# Minibinder design against a Rhodobacterales N-acetyltransferase domain-containing protein

Target sequence: MVSSTTRADSLCYRRSGSADAETVFDLVTASVSRLTPAPYPPQVVASWMAGRSPADYLADCSNGEIWIAEAGGRPVGFSHGVPGEIKRLFVAAGDTGRGAGAGLMQRALEDALPNGSGHVRIEATLNAVPFYAKWGFSETGRGVFPGRDPNLPQIDVVILERTF

Starting binder: DAERDRHFDGLKVVYQQVPDPEGRRRLLRIALRVYGADSAEERERLEAEFLDELRAAFAAEGRSDAEAVSLFERNRRRQ

Folding the sequences together gives this model.
């Protein structure tokens, strides 16, 4: 039986290193694969992942720019904030109820707000909009994320913004 | 939530008075936890943690503990 209100803090958070590139790639791959058939058609998910590999995350991981959430040493999600922007936030489907999303968001915002205040922008997948709305972000537009294969469709995203 | 936003803004006024960037980051992290808190009890516990961290930041800068407490209390009530 899961005990009461304090159990969300069973998670640990750490900065990434170069050895984490494959882990981050695997978390993205697993998360994106669950976005079909809703909210995205399979061809859009294929477009997202086409031509991608762990190498795409090596620089960001090596620089320590990514926060990794772990449950008992097992990676369950990550986030990547940079000044003025949250670039990515993914939580493994089996672990969404344990507070990892909130912890990763807090850390991404810390990185997005190096002076403690300012404007933050997110290009959010359709499924993530309600999550970011809880943090006070509002839709300011729509956009597309192009894939690497020009024969596959672009990925629709929502542009969300908030000033802190 | 307008109430959460005003509460956060009050904490922001406070931590912006800390010139050390690392001190501001630690305080920001606590302020964001307050924003995400699920209950009044959790919120009050986190506010106490924020005050403790603020006092530590003031002490590291050679500023008075009373000044830290006063700044926190003035801005807690603006909401």
């Amino acid at each position: 039986m899961v005990s009461s209100t304090t159990r969300a803090d069973s998670l640990c958070y750490r900065r990434s290193g170069s050895a984490d590139a494959e882990t981050v790639f695997d978390l993205v791959t697993a998360s994106v694969s669950r976005l079909t058939p809703a909210p995205y058609p399979p061809q859009v998910v294929a477009s997202w992942m086409a031509g991608r590999s762990p190498a795409d995350y090596l620089a960001d991981c090596s620089n320590g720019e990514i926060w990794i959430a772990e449950a008992g040493g097992r990676p369950v999600g990550f986030s990547h904030g940079v000044p003025g922007e949250i670039k990515r936030l993914f939580v493994a489907a089996g672990d969404t109820g344990r507070g990892a999303g909130a912890g990763l968001m807090q850390r991404a915002l810390e990185d997005a707000l190096p002076n403690g205040s300012g404007h933050v922008r997110i290009e959010a997948t359709l499924n993530a909009v309600p999550f970011y709305a809880k943090w006070g972000f509002s839709e300011t537009g729509r956009g597309v994320f192009p894939g690497r294969d020009p024969n596959l469709p672009q990925i629709d995203v929502v542009i969300l913004e908030r000033t802190f | 939530d307008a109430e959460r936003d005003r509460h956060f803004d009050g904490l922001k006024v406070v931590y912006q008075q800390v010139p050390d960037p690392e001190g501001r980051r630690r305080l920001l992290r606590i302020a964001l936890r307050v924003y995400g808190a699920d209950s009044a009890e959790e919120r009050e516990r986190l506010e106490a943690e924020f005050l403790d961290e603020l006092r530590a930041a003031f002490a590291a800068e050679g500023r008075s503990d009373a000044e830290a407490v006063s700044l926190f209390e003035r801005n807690r009530r603006r909401q």

All structures and binding outcomes here are computed predictions, and none has been measured.

## Helices 1 and 2 at the target surface

Step 1. There is reason to expect that Arg25Lys, Leu32Asn and Tyr35Glu together make binding much weaker. All three sit on binder helix 2. In the starting design, Arg25 rests against target Glu110, Leu32 lies among target Gln106, Leu109 and Phe164, and Tyr35 touches target Trp135 and Arg162, hydrogen-bonding to the arginine. The variant has no reliable docked position, possibly because polar side chains now face a largely hydrophobic patch.

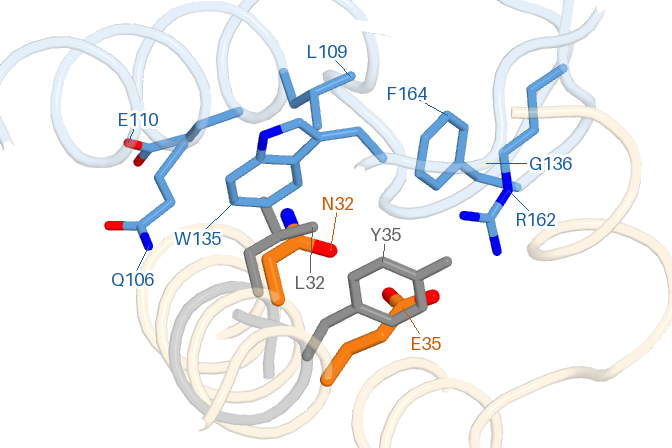
Leu32Asn and Tyr35Glu overlaid on the earlier pose near target Leu109, Trp135 and Phe164, with old side chains gray, new ones orange and target residues blue. Each close-up shows one of several predicted models, with close polar atoms joined by dashes; the discussion ignores those that don't recur across predictions.

Step 2. Once Asp5Ser, Lys12His and Arg33Lys are made, the binder is predicted to grip the target more loosely than the incumbent does. On helix 1, Ser5 loses the salt bridge to target Arg162, and His12 still touches target Phe164 but gives up the lysine's hydrogen bond to its backbone. Position 33 grazes target Gln106 either way. Elsewhere, binder Asp9 pairs with Arg162, binder Arg24 bonds to the backbone of target Asn115, and binder Arg25 moves from target Glu110 to Pro114. These gains apparently do not cover the losses.

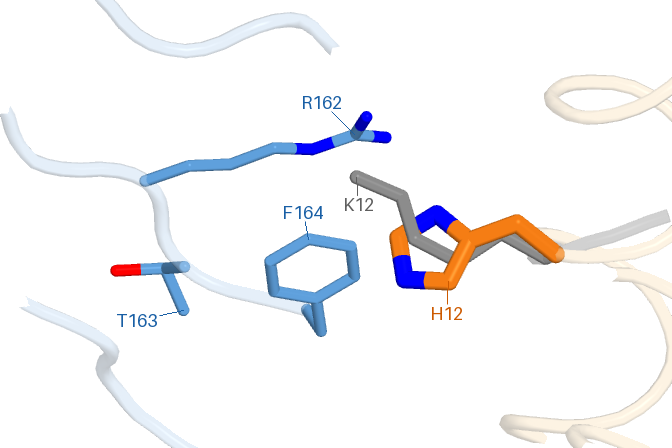
Lys12His beside target Arg162, Thr163 and Phe164, with the old binder overlaid on the new pose.

Step 3. The variant with Leu32Tyr and Tyr35Arg may well bind far less tightly than the incumbent. Its placement on the target is uncertain. Tyrosine may be too bulky for the leucine's spot by target Leu109, and arginine puts a positive charge where the old ring bonded to target Arg162, also positive.

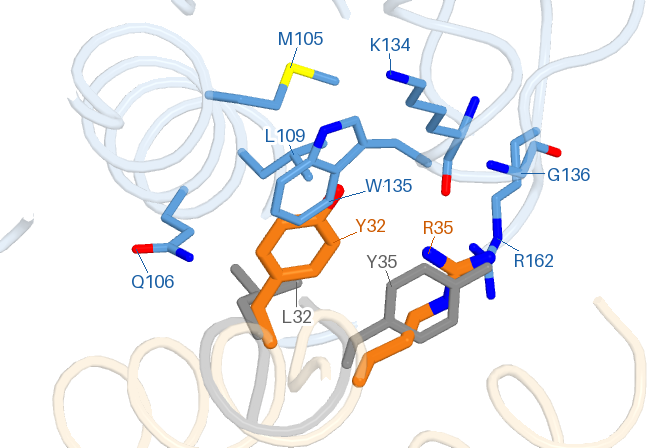
Leu32Tyr and Tyr35Arg overlaid on the earlier pose near target Leu109, Trp135 and Arg162.

Step 4. With Arg25Trp and Tyr35Trp, affinity is estimated to be far lower than the incumbent's. No dependable complex emerges. Binder position 25 loses a positive charge beside acidic target Glu110, while position 35 must fit a larger ring against target Trp135 and Arg162. Either could be responsible.

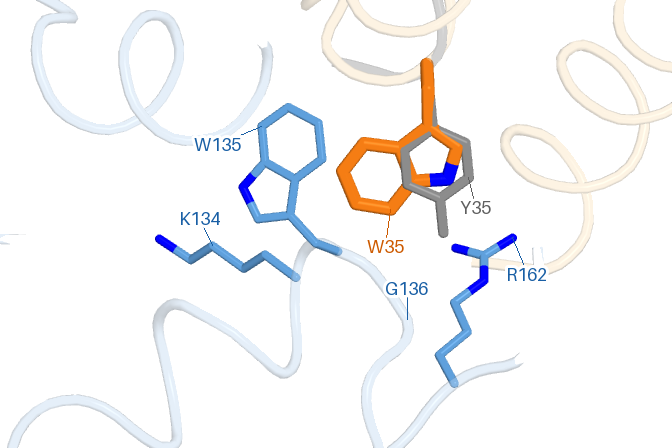
Tyr35Trp overlaid on the earlier pose near target Lys134, Trp135 and Arg162.

Step 5. Assuming the binder acquires Phe8Val, Lys12Arg and Tyr15Leu, the complex is expected to be much less stable. These positions line one face of helix 1. Phe8 and Lys12 meet target Phe164, and Tyr15 lies against the target loop at Gly116, hydrogen-bonding to its backbone. Valine has less reach than phenylalanine and leucine lacks a hydroxyl, which may be why the variant cannot be placed reliably.

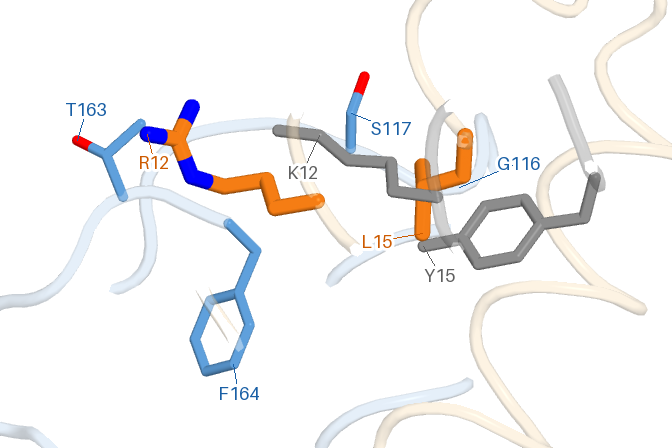
Lys12Arg and Tyr15Leu near target Gly116, Ser117 and Phe164.

Step 6. Binding is evaluated for Gln16Tyr, Arg24Gln and Arg29Lys, which are predicted to hurt it badly. Binder Gln16 and Arg24 only brush target Ser117 and Asn115, whereas binder Arg29 forms a salt bridge with target Glu110. The variant's binding geometry is unresolved. Lysine keeps the charge, so arginine's reach and broad hydrogen-bonding tip may matter, though the two peripheral mutations could also contribute.

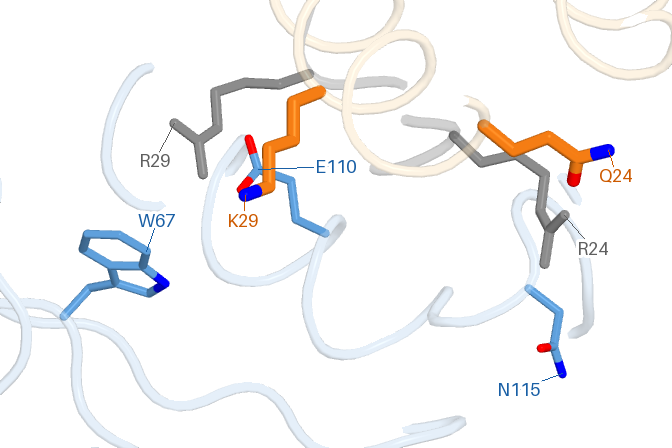
Arg29Lys and Arg24Gln near target Trp67, Glu110 and Asn115.

Step 7. There is reason to expect that Arg29His, Leu32Val and Arg33His make binding much weaker. Mostly uncharged histidine is a poor substitute in the salt bridge to target Glu110, and valine may fall short of target Leu109 and Phe164. Binder Arg33 has only a slight contact with target Gln106 to lose. No credible pose is available to test these explanations.

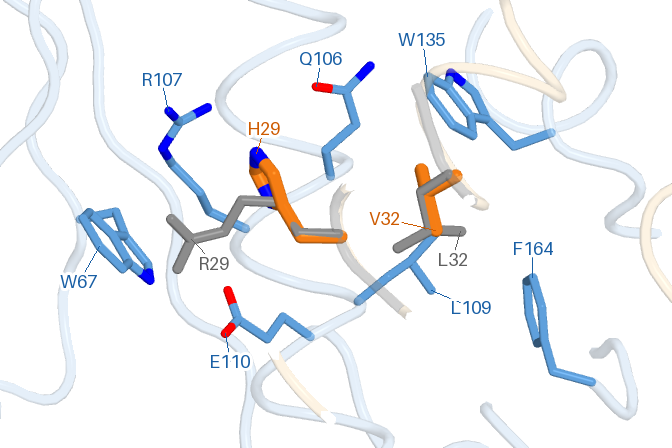
Leu32Val and Arg29His overlaid on the earlier pose near target Gln106, Leu109 and Glu110.

## The loop after helix 2

Step 8. Once Asp38Glu is made, the binder is predicted to grip the target more tightly than the incumbent does. The mutation lengthens an acidic side chain in a binder loop. Neither residue touches the target consistently, so the contacts do not explain the gain. This variant becomes the incumbent.

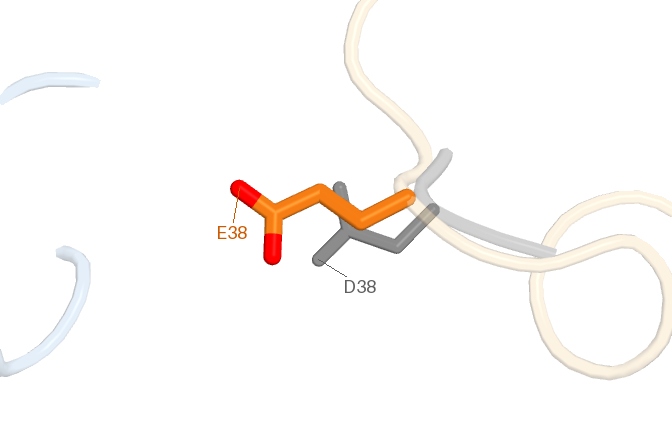
Asp38Glu, with no target residue close enough to be drawn.

## Positions 12 and 35 and the supporting helices

Step 9. The variant with Lys12Arg, Gly23Ala and Leu71Ala may well bind about as tightly as the incumbent. Binder Arg12 drops the hydrogen bond to the backbone of target Phe164 but lies against that residue and Ser117. Binder Leu28 gains contact with target Glu110, while positions 23, on helix 2, and 71, on helix 4, have no lasting target contact. Arginine thus seems tolerated at 12, pointing suspicion in step 5 toward Phe8Val and Tyr15Leu. The incumbent stays.

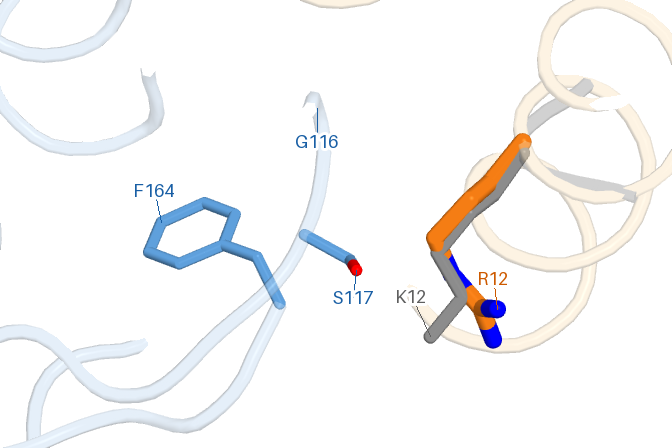
Lys12Arg beside target Gly116, Ser117 and Phe164.

Step 10. With Lys12Arg, Gly23Ala and Tyr35Leu, affinity is estimated to be close to the incumbent's. Binder Leu35 keeps the contact with target Trp135 but cannot hydrogen-bond to target Arg162. Binder Arg12 only skims target Phe164, and Ala23 remains out of contact. Hydrophobic contact at 35 therefore appears more important than the tyrosine's hydroxyl. These mutations are not kept.

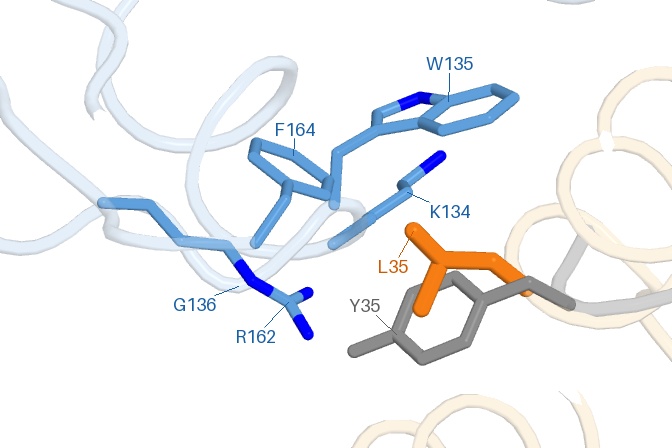
Tyr35Leu beside target Trp135, Arg162 and Phe164.

Step 11. Assuming the binder acquires Lys12Arg, Tyr35Leu and Phe50Tyr, the complex is expected to be more stable. Binder Arg12 and Leu35 rest against target Phe164 and Trp135 respectively, without their predecessors' hydrogen bonds. Position 50, on helix 3, makes no consistent target contact as either residue.

Contacts shift along helix 1. Binder Phe8 gains a contact with target Arg162, and binder Asp9 forms a salt bridge to it. Binder Tyr15 leaves target Gly116 for Phe164, and binder Arg4 loses a hydrogen bond to the backbone of target Lys134. This variant differs from step 10 only in having Tyr50 and retaining Gly23, so either could indirectly account for the difference. All three mutations enter the incumbent.

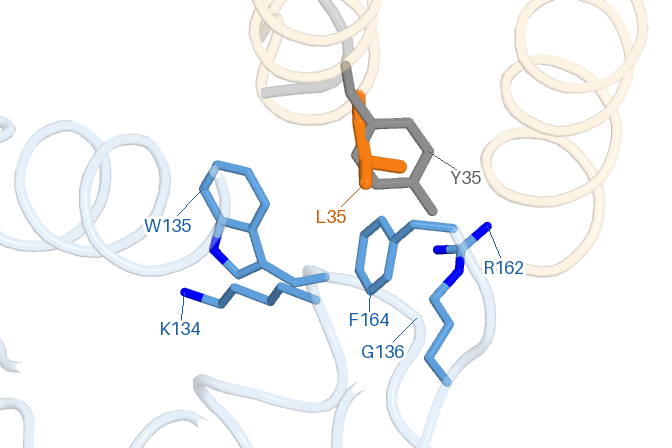
Tyr35Leu with target Lys134, Trp135 and Arg162 nearby.

## Around target Phe164 and along helix 1

Step 12. Binding is evaluated for Phe8Leu and Leu32Ala, which are predicted to hurt it severely. In the incumbent, both binder residues touch target Phe164, with Phe8 also reaching Arg162 and Leu32 reaching Leu109. The variant does not dock convincingly. Both replacements are nonpolar but smaller, suggesting that this patch needs to be filled by side chains of the right size.

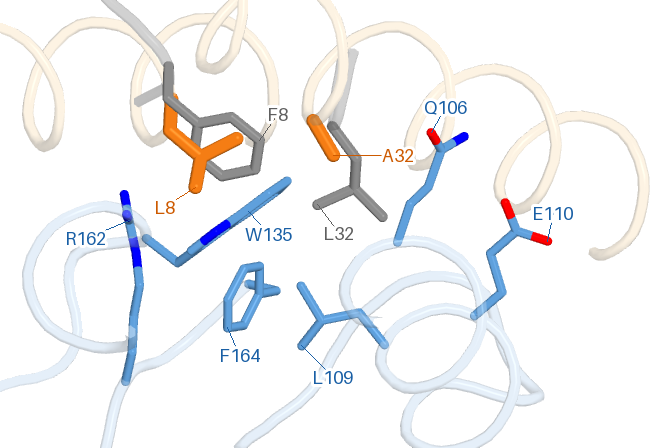
Leu32Ala and Phe8Leu overlaid on the earlier pose near target Leu109, Arg162 and Phe164.

Step 13. There is reason to expect that His7Arg and Val13Leu make binding stronger. Neither helix 1 position holds a target contact before or after. However, binder Arg4 regains its hydrogen bond to the backbone of target Lys134, and binder Tyr15 returns to target Gly116, while the contacts gained in step 11 disappear. Arginine and leucine both favor helices and might steady helix 1, but the contacts do not establish a cause. Both mutations are carried forward.

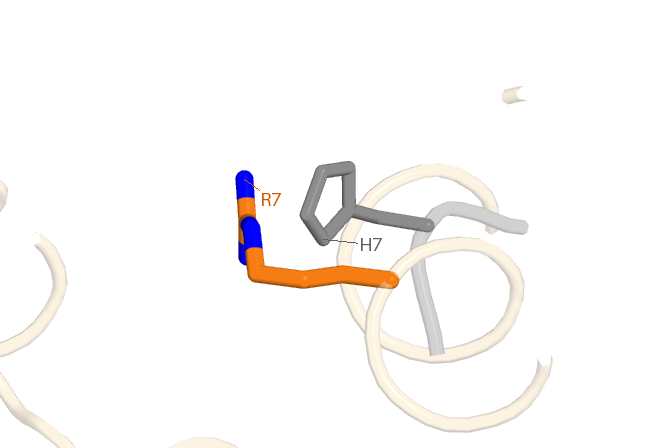
His7Arg, with no target residue near enough to appear.

## Helix 2 around target Glu110

Step 14. Once Asp5Gly, Arg29Asp and Gly36Tyr are made, the binder is predicted to grip the target far more loosely than the incumbent does. Glycine removes the salt bridge to target Arg162, and aspartate turns the attraction to target Glu110 into likely repulsion. Tyrosine adds bulk where binder Gly36 just grazes target Trp135. With no trustworthy pose, these effects cannot be separated.

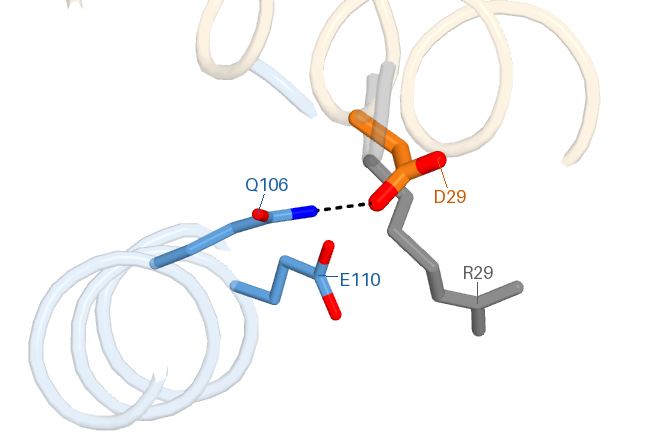
Arg29Asp near target Gln106 and Glu110.

Step 15. The variant with Arg25Tyr and Leu32Glu may well bind much less tightly than the incumbent. By now, binder Arg25 forms a salt bridge with target Glu110 and hydrogen-bonds to the backbones of Glu110 and Pro114, a network tyrosine cannot reproduce. Glutamate at 32 brings a negative charge to where leucine meets target Leu109 and Glu110. Either change could explain why no well-defined complex is found.

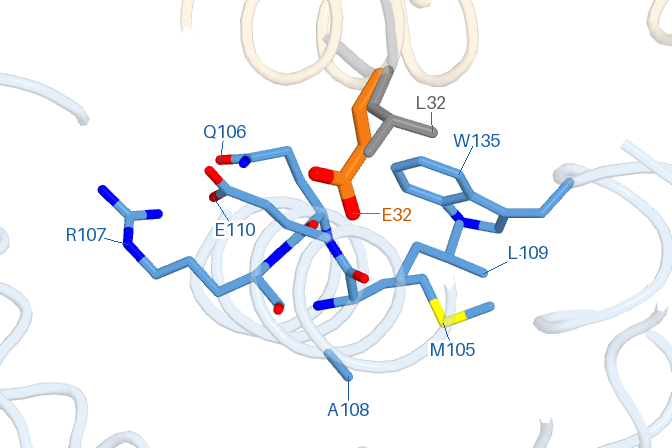
Leu32Glu overlaid on the earlier pose near target Gln106, Leu109 and Glu110.

Step 16. With Phe8Ser, Leu28Arg and Leu32Phe, affinity is estimated to be far below the incumbent's. Serine removes the binder ring that meets target Phe164. Arginine might complement target Glu110, but it replaces a leucine fitted against that residue and Gly116, and phenylalanine may crowd target Leu109. The docking is too uncertain to say which matters most.

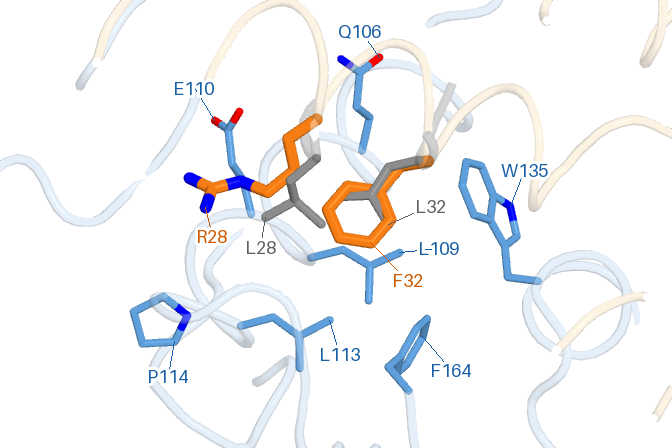
Leu32Phe and Leu28Arg near target Leu109, Glu110 and Leu113.

## What the target wants from a binder

The best design is the step 13 variant, carrying His7Arg, Lys12Arg, Val13Leu, Tyr35Leu, Asp38Glu and Phe50Tyr. It is predicted to bind far better than the starting design, with a confidently modelled interface.

Final binder: DAERDRRFDGLRLVYQQVPDPEGRRRLLRIALRVLGAESAEERERLEAEYLDELRAAFAAEGRSDAEAVSLFERNRRRQ

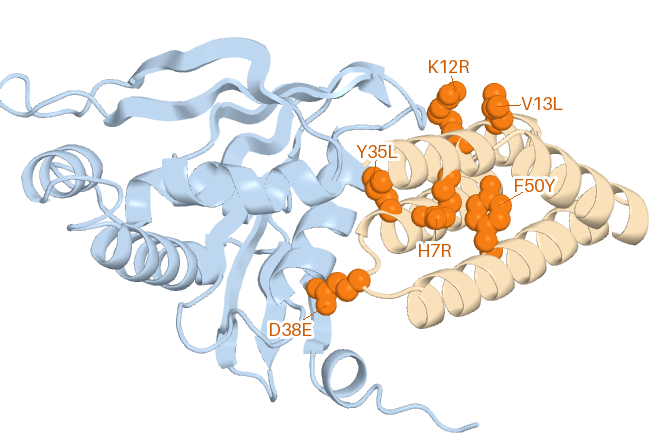
The whole final complex, with the target pale blue, the binder pale orange and side chains that differ from the start shown as orange spheres.

On binder helix 2, the predictions favor arginines at 25 and 29 to pair with target Glu110, leucine at 28 against target Glu110 and Gly116, and leucine at 32 against target Leu109. Position 35 accepts leucine or tyrosine beside target Trp135 and Arg162, and binder Arg33 touches target Gln106.

On helix 1, they favor an aromatic ring at 8 against target Phe164 and an acid at 5 for target Arg162. Binder Arg4 and Tyr15 supply hydrogen bonds to the target backbone at Lys134 and Gly116. Position 12 accepts lysine or arginine.

The predictions argue against shrinking Phe8, changing the size or polarity of Leu32, replacing Arg25 or Arg29 even with lysine, or putting a charge or tryptophan at 35. Each of these appears only alongside other mutations, so its individual cost is inferred. Every predicted gain includes a mutation outside the direct contacts, which favors keeping the main contact residues and varying the positions around them.